# Shaping a Minibinder for YhcF

YhcF is a DNA-binding transcriptional regulator of the GntR family, from the Terrabacteria group.

Target sequence: MILDFNSEKAIYLQLAEAIEDNVLKDIFEEESQIPSTTEMSVSFKINPATAGKGVNLLVDEGIIYKKRGVGMFVSVGAKEKILSKRKESFYEGFICALINEAEKLNITKSEIIKMIERGFDDECN

The site spans two largely helical stretches of the target, Ser36 to Val42 and Asn47 to Asn56, along with Lys66 on a strand and a loop carrying Arg68 and Gly69.

Our starting minibinder has 90 residues: SMPRRTVRATVVYLDNKLNQIFLANQAGDWDRIEEVVEEVYEVLKGVDRGLAEEFLRRYRRIYREARSGPEFMDLMIPLFLDTEDFVESQ

Folding the sequences together gives this model.
Amino acid sequence: MILDFNSEKAIYLQLAEAIEDNVLKDIFEEESQIPSTTEMSVSFKINPATAGKGVNLLVDEGIIYKKRGVGMFVSVGAKEKILSKRKESFYEGFICALINEAEKLNITKSEIIKMIERGFDDECN
Amino acid sequence: SMPRRTVRATVVYLDNKLNQIFLANQAGDWDRIEEVVEEVYEVLKGVDRGLAEEFLRRYRRIYREARSGPEFMDLMIPLFLDTEDFVESQ
Repeated sequence: MILDFNSEKAIYLQLAEAIEDNVLKDIFEEESQIPSTTEMSVSFKINPATAGKGVNLLVDEGIIYKKRGVGMFVSVGAKEKILSKRKESFYEGFICALINEAEKLNITKSEIIKMIERGFDDECN
Repeated sequence: SMPRRTVRATVVYLDNKLNQIFLANQAGDWDRIEEVVEEVYEVLKGVDRGLAEEFLRRYRRIYREARSGPEFMDLMIPLFLDTEDFVESQ
């Protein structure tokens, strides 16, 4: 897990995404315990409020849950929730950006479709 | 209600004070922790007296109940974030 302090993306969002990525990769299995907010603040050398905001985002979305006096755990169904959320945002995060850039370059819809087809064939050449 | 600029400044202040408590806790410096908590309490009284009293009540409970430095911080972080949420709602 690597945080980019030079990125435009807020550190607490990057932390939340890093935890989600570990869940998707089965590094953090569903129902398994994950590091505490304080442990993450120490490990990544980030402000504890920032670590807390990242954790709260995932708790609010039902990706992780807290057991009082024990720690934090990956929720059952977390992997599916993460995938669904990322698929729903795919259009706004990637497709809209693609279309906006294509318009600037005068790339037509049919040209874009051909590029996409080639991309699936060549693993993003 | 509070001006938006004052709300933002108060939230930044609270983030900074939580970080000071975090560093003091790593150093085992309980006198410093108490000093920072008292400073925060005084500032919160200027925002909302009920907020300030609830902050202090939760702090005292955390102090009595936490069993280790890491557990103390894991309880203090939500206290500060809940306090920030209240301030932002003003």

Its helix 1 lies against the target around Pro48, while its helix 4 runs from the target's Thr38 to Lys53. Each round edits the best design so far, which we call the template. All structures and binding changes here are computed, and none is confirmed by measurement.

## Helices 1 and 4 against the target

What is P70I likely to do to binding? Likely enhance it, and greatly. In the binder's helix 4, Pro70 only grazes the target's Thr38, whereas isoleucine rests against both Thr38 and Glu39. Fuller packing probably helps, and removing proline may also suit the helix. The edit enters the template.

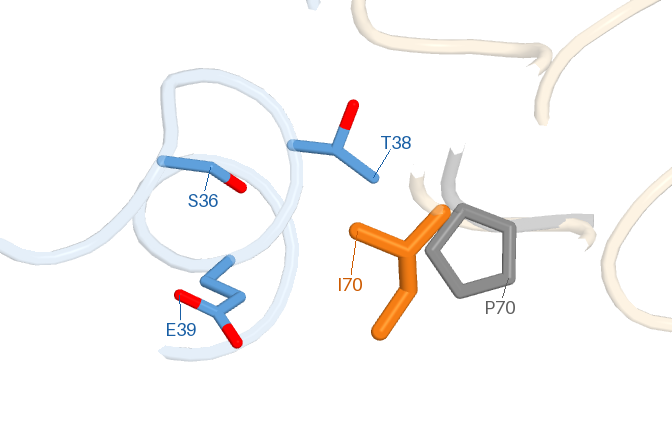
P70I beside the target's Ser36, Thr38 and Glu39, with the old side chain gray, the new one orange and target residues blue. Each close-up shows one of several predicted models, with close polar atoms joined by dashes; the description keeps to bonds found in a majority of the models.

Say we engineer F22I and D74A into the binder: gain, loss, or no real change? A large predicted loss. Phe22 in helix 1 covers the target's Ser41, Val42 and Pro48, and Asp74 in helix 4 hydrogen-bonds to its Thr38. With both ring and carboxylate gone, the binder cannot be placed reliably. Either edit could be responsible, and we keep neither.

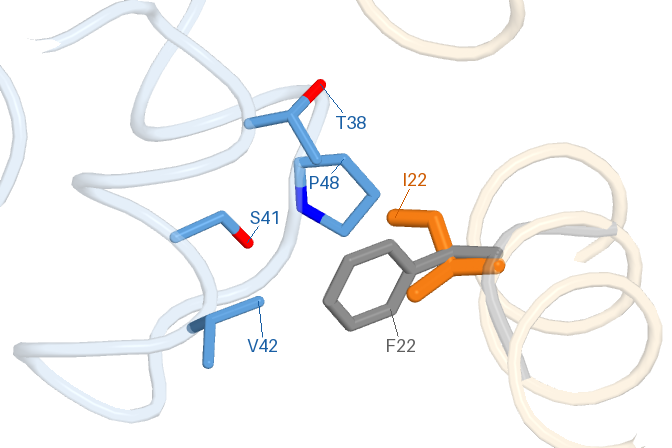
F22I laid onto the earlier design's pose, near the target's Ser41, Val42 and Pro48.

Where does the variant with N19L and P78D stand relative to the template? Ahead, by prediction. In helix 1, Asn19 packs against the target's Pro48, while leucine merely brushes Asn47 and Pro48. In helix 4, Pro78 hardly reaches the target's Lys66, but aspartate forms a salt bridge with it. That charge pair seems the likelier cause, though it is not tested alone. Both edits carry forward.

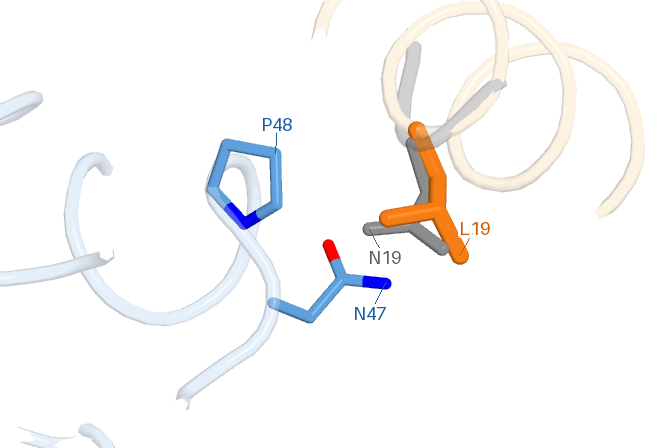
N19L beside the target's Asn47 and Pro48.

What should F22A do to binding? Likely diminish it. Alanine gives up the ring's packing against the target's Ser41 and Val42 and scarcely meets Pro48. Contacts appear elsewhere, including a salt bridge from the binder's Glu71 to the target's Arg68, but apparently cannot replace a broad nonpolar surface. Phe22 stays.

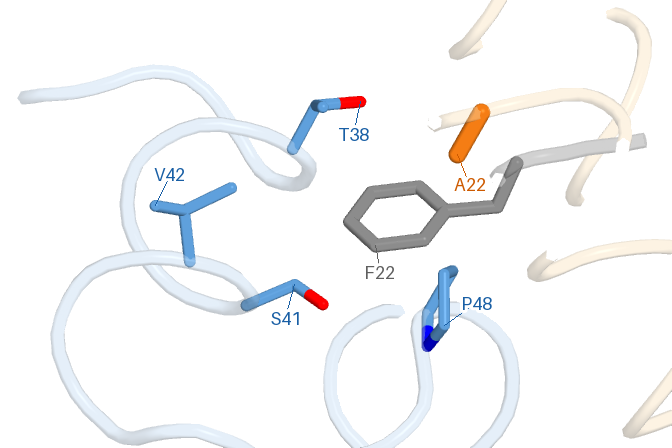
F22A with the target's Thr38, Ser41, Val42 and Pro48.

## Around the target's Thr38, Pro48 and Ala49

Suppose we introduce L18M and D74Q: does binding rise, fall or hold? It is predicted to fall steeply. The template sets Leu18 of helix 1 against the target's Pro48 and Ala49, and Asp74 against its Thr38. Both replacements are longer and more flexible, but with no dependable pose we cannot trace their contacts. We discard the pair.

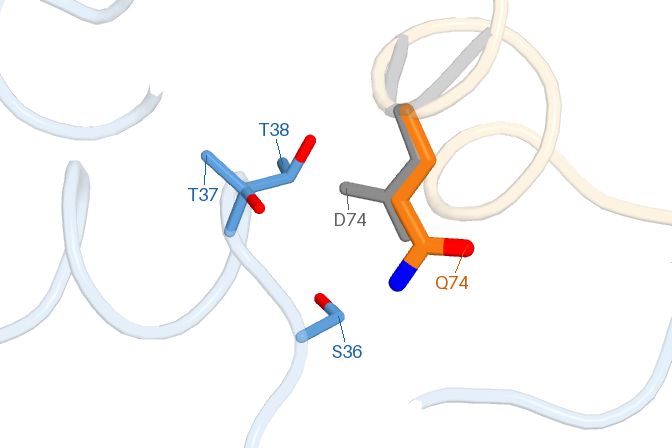
D74Q laid onto the earlier design's pose, by the target's Ser36, Thr37 and Thr38.

Where would you place a variant carrying E65L and D74N? Behind the template in predicted binding. Asparagine preserves the hydrogen bonds to the target's Thr38 and also reaches Ser36. In helix 3, however, leucine forfeits Glu65's salt bridge to the target's Arg68. Losing either negative charge might explain the setback, and the template stands.

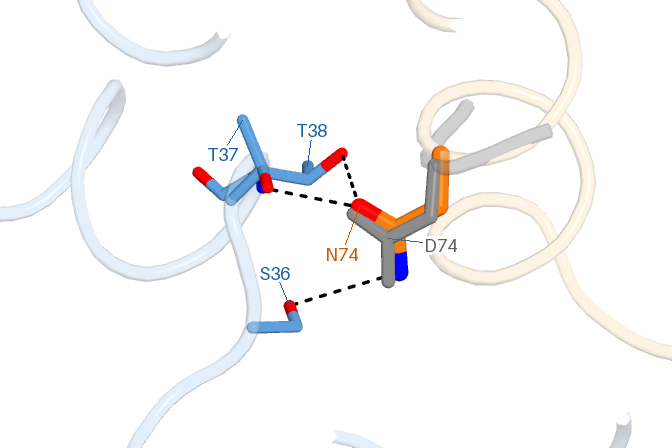
D74N with the target's Ser36, Thr37 and Thr38.

What are D74S and L81I likely to do to binding? Likely diminish it severely. Serine shortens the side chain that bonds to the target's Thr38. Isoleucine moves the branch point of Leu81, which lies in helix 4 across the target's Ala49, Gly52 and Lys53. No trustworthy complex emerges to separate these effects, and both edits are dropped.

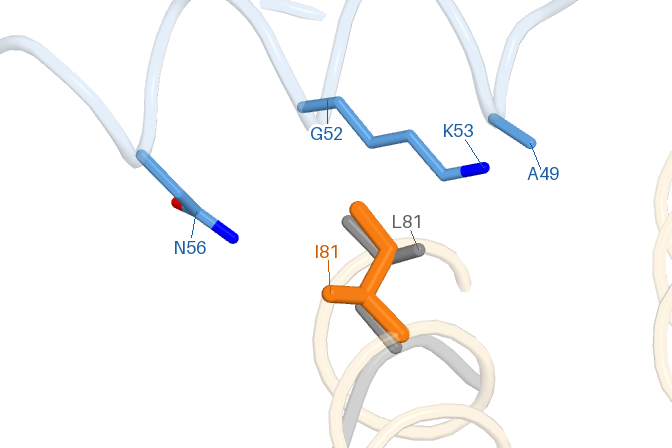
L81I near the target's Ala49, Gly52, Lys53 and Asn56.

Say we build in L19V: gain, loss, or no real change? No real change is predicted. Valine sits more snugly on the target's Pro48 than leucine does, while the binder's Asp15 loses its packing on the target's Ala49. These shifts may cancel, and we retain Leu19.

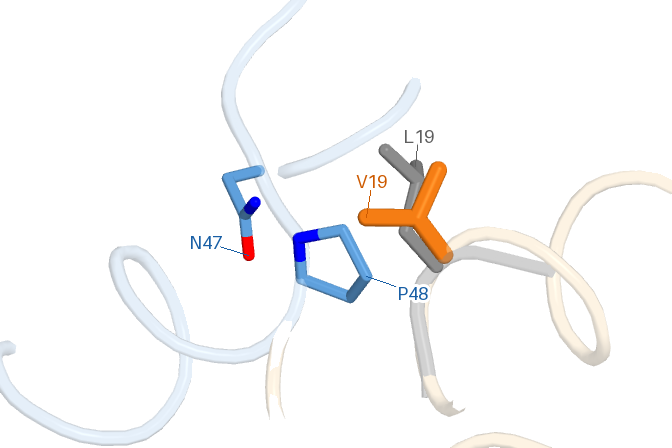
L19V next to the target's Asn47 and Pro48.

How does a variant with L18I and L81D compare with the template? It is computed to fall far behind. Both original leucines touch the target's Ala49, and the variant has no reliable pose. Burying aspartate's charge against the target's Ala49 and Gly52 could be costly even with Lys53 nearby, though L18I may contribute too. Both leucines remain.

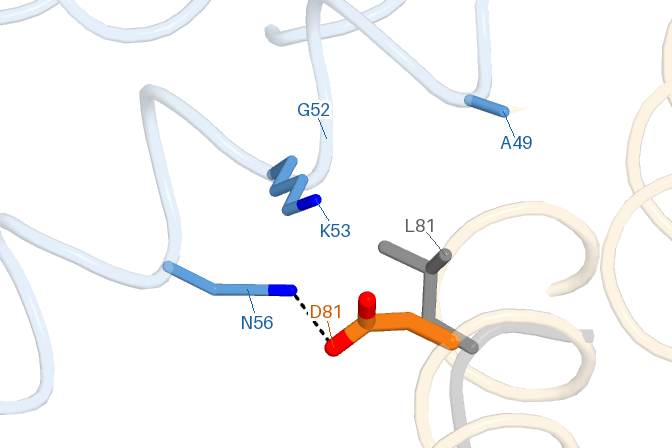
L81D with the target's Ala49, Gly52, Lys53 and Asn56.

What is D74E alone likely to do to binding? Likely diminish it, by a wide margin. Glutamate still hydrogen-bonds to the target's Thr38 and now engages Thr37, but the bond from its own backbone to Thr38 disappears, as does the binder's Ile70 contact with the target's Glu39. The charge is unchanged, so the extra length probably unseats helix 4. We keep aspartate.

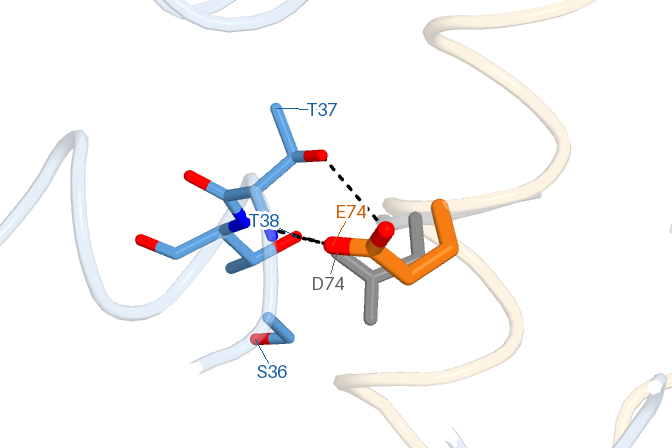
D74E beside the target's Ser36, Thr37 and Thr38.

## The target's Arg68 loop and its surroundings

Suppose this round brings E71Q and L75E into helix 4: gain, loss, or neither? A predicted gain. Glutamine packs against the target's Gly69, which Glu71 only skims. Leu75 has no lasting target contact, whereas glutamate lies along the target's Arg68 and forms a salt bridge. The binder's Glu65 now packs against that arginine too. Charge pairing plausibly helps, although the edits cannot be credited separately. Both join the template.

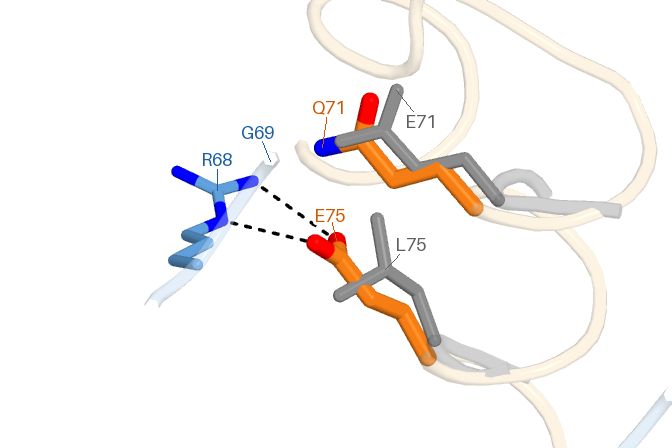
E71Q and L75E by the target's Arg68 and Gly69.

Where do Q71L and M73H leave us relative to the template? Far behind, as modelled. Leucine maintains contact with the target's Gly69. Histidine trades Met73's packing on the target's Thr38 for a hydrogen bond, and reaches Pro48. Meanwhile, the binder's Phe22, Glu65 and Asp74 each lose some contact, suggesting that the polar ring disturbs the fit, though Q71L may share the blame. Neither is adopted.

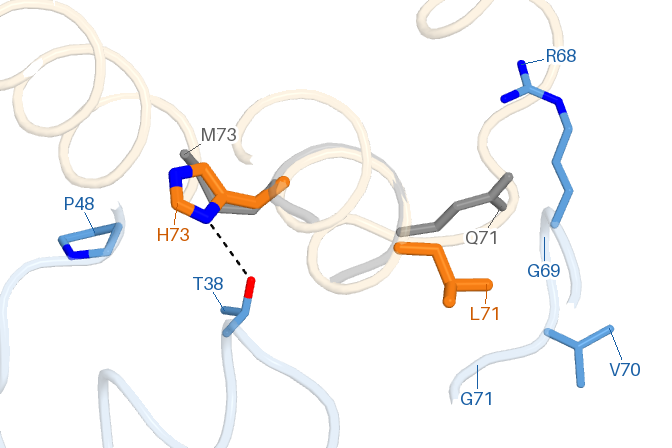
Q71L and M73H with the target's Thr38, Pro48, Arg68 and Gly69.

What would you expect D74S and E75Q to do to binding? Likely diminish it sharply. Serine retains hydrogen bonding to the target's Thr38, but Gln75 lets go of the target's Arg68, and so does the binder's Glu65. Those lost salt bridges offer an explanation, without clearing serine. The template is unchanged.

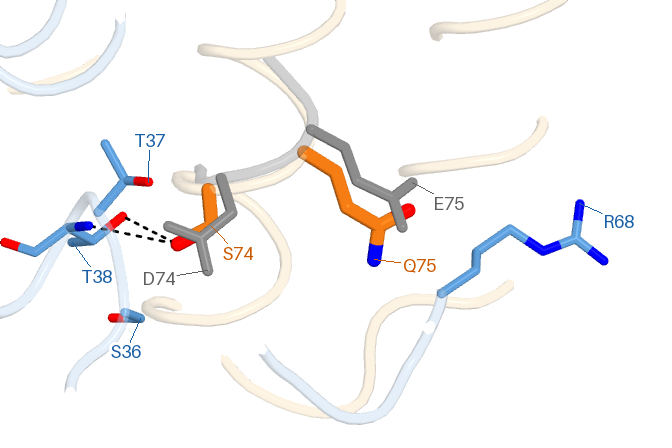
D74S and E75Q near the target's Ser36, Thr37, Thr38 and Arg68.

Say we make R61I and T83V: does binding gain, lose or stay level? It is predicted to stay about level. In helix 3, isoleucine removes a positive charge near the target's Arg68 and makes only glancing contact there. Position 83 in helix 4 has no steady target partner before or after. Any repulsion from Arg61 therefore seems minor, and we pass over both edits.

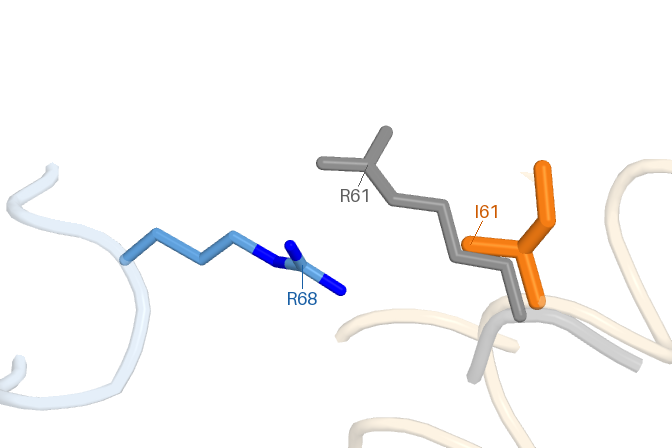
R61I beside the target's Arg68.

## Beside the target's Thr37

Where does the variant with L18V and I77L stand? Behind the template, by prediction. In helix 4, leucine meets the target's Thr37 and Pro48, as Ile77 does. The shorter Val18, however, loses Pro48 and hardly reaches the target's Ala49, from which the binder's Leu81 also separates. Thinner nonpolar packing is the probable cause, though neither edit is isolated. We set both aside.

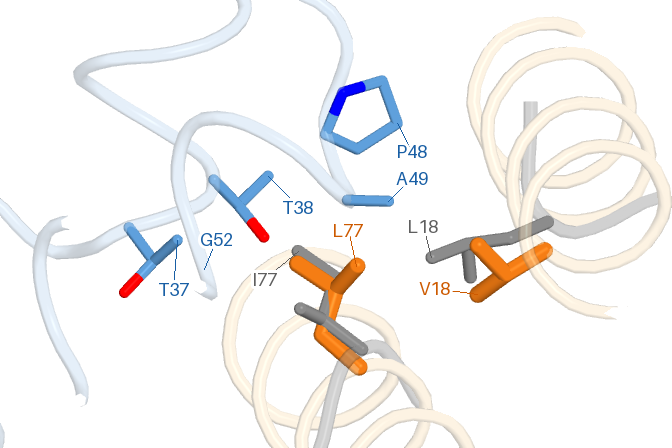
I77L and L18V among the target's Thr37, Pro48 and Ala49.

What is D74Q by itself likely to do to binding? Likely diminish it greatly. Glutamine's side chain bonds to the target's Thr37 instead of Thr38, leaving only its backbone bonded to Thr38. As with glutamate, the side chain appears too long for this spot, so Asp74 stays.

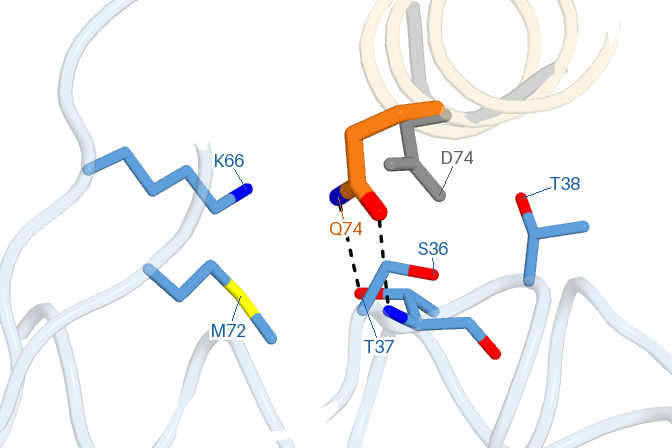
D74Q with the target's Ser36, Thr37, Thr38, Lys66 and Met72.

## The whole interface

The best design is the template carrying N19L, P70I, E71Q, L75E and P78D. Its interface is modelled with confidence, and it is predicted to bind far better than the start.

Final sequence: SMPRRTVRATVVYLDNKLLQIFLANQAGDWDRIEEVVEEVYEVLKGVDRGLAEEFLRRYRRIYREARSGIQFMDEMIDLFLDTEDFVESQ

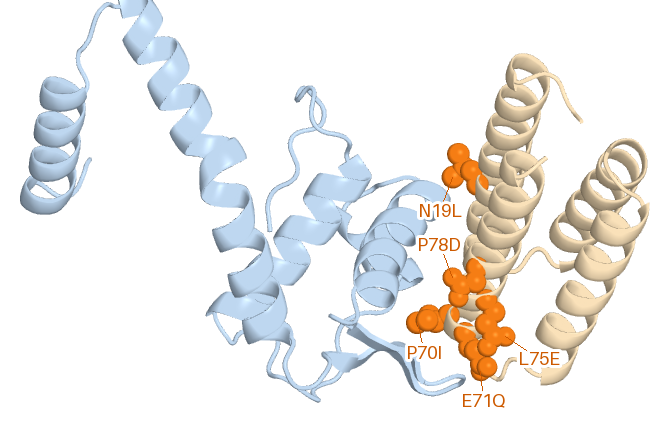
The final complex, with the target pale blue, the binder pale orange and side chains that differ from the start as orange spheres.

So what does this target want? The predictions favor nonpolar cover over its helices: the binder's Leu18, Ile77 and Leu81 around the target's Pro48 and Ala49, a large ring at binder position 22, and Ile70 and Met73 by the target's Glu39 and Thr38. Among these, only Phe22 and Ile70 are supported by single edits. Binder position 19 accepts leucine or valine.

They also favor a short hydrogen-bonding aspartate at binder position 74, facing the target's Thr38. Every variant replacing it falls behind, although only the longer glutamate and glutamine are tested alone. Toward the strand and loop, they favor acidic partners for the target's positive charges: Asp78 for Lys66, and Glu65 and Glu75 for Arg68, with the binder's Gln71 resting on the target's Gly69.

On these predictions, avoid lengthening the binder's Asp74 or shrinking Phe22, and be wary of trimming Leu18, putting polar groups at positions 73 and 81, or neutralizing the acids that face the target's Arg68.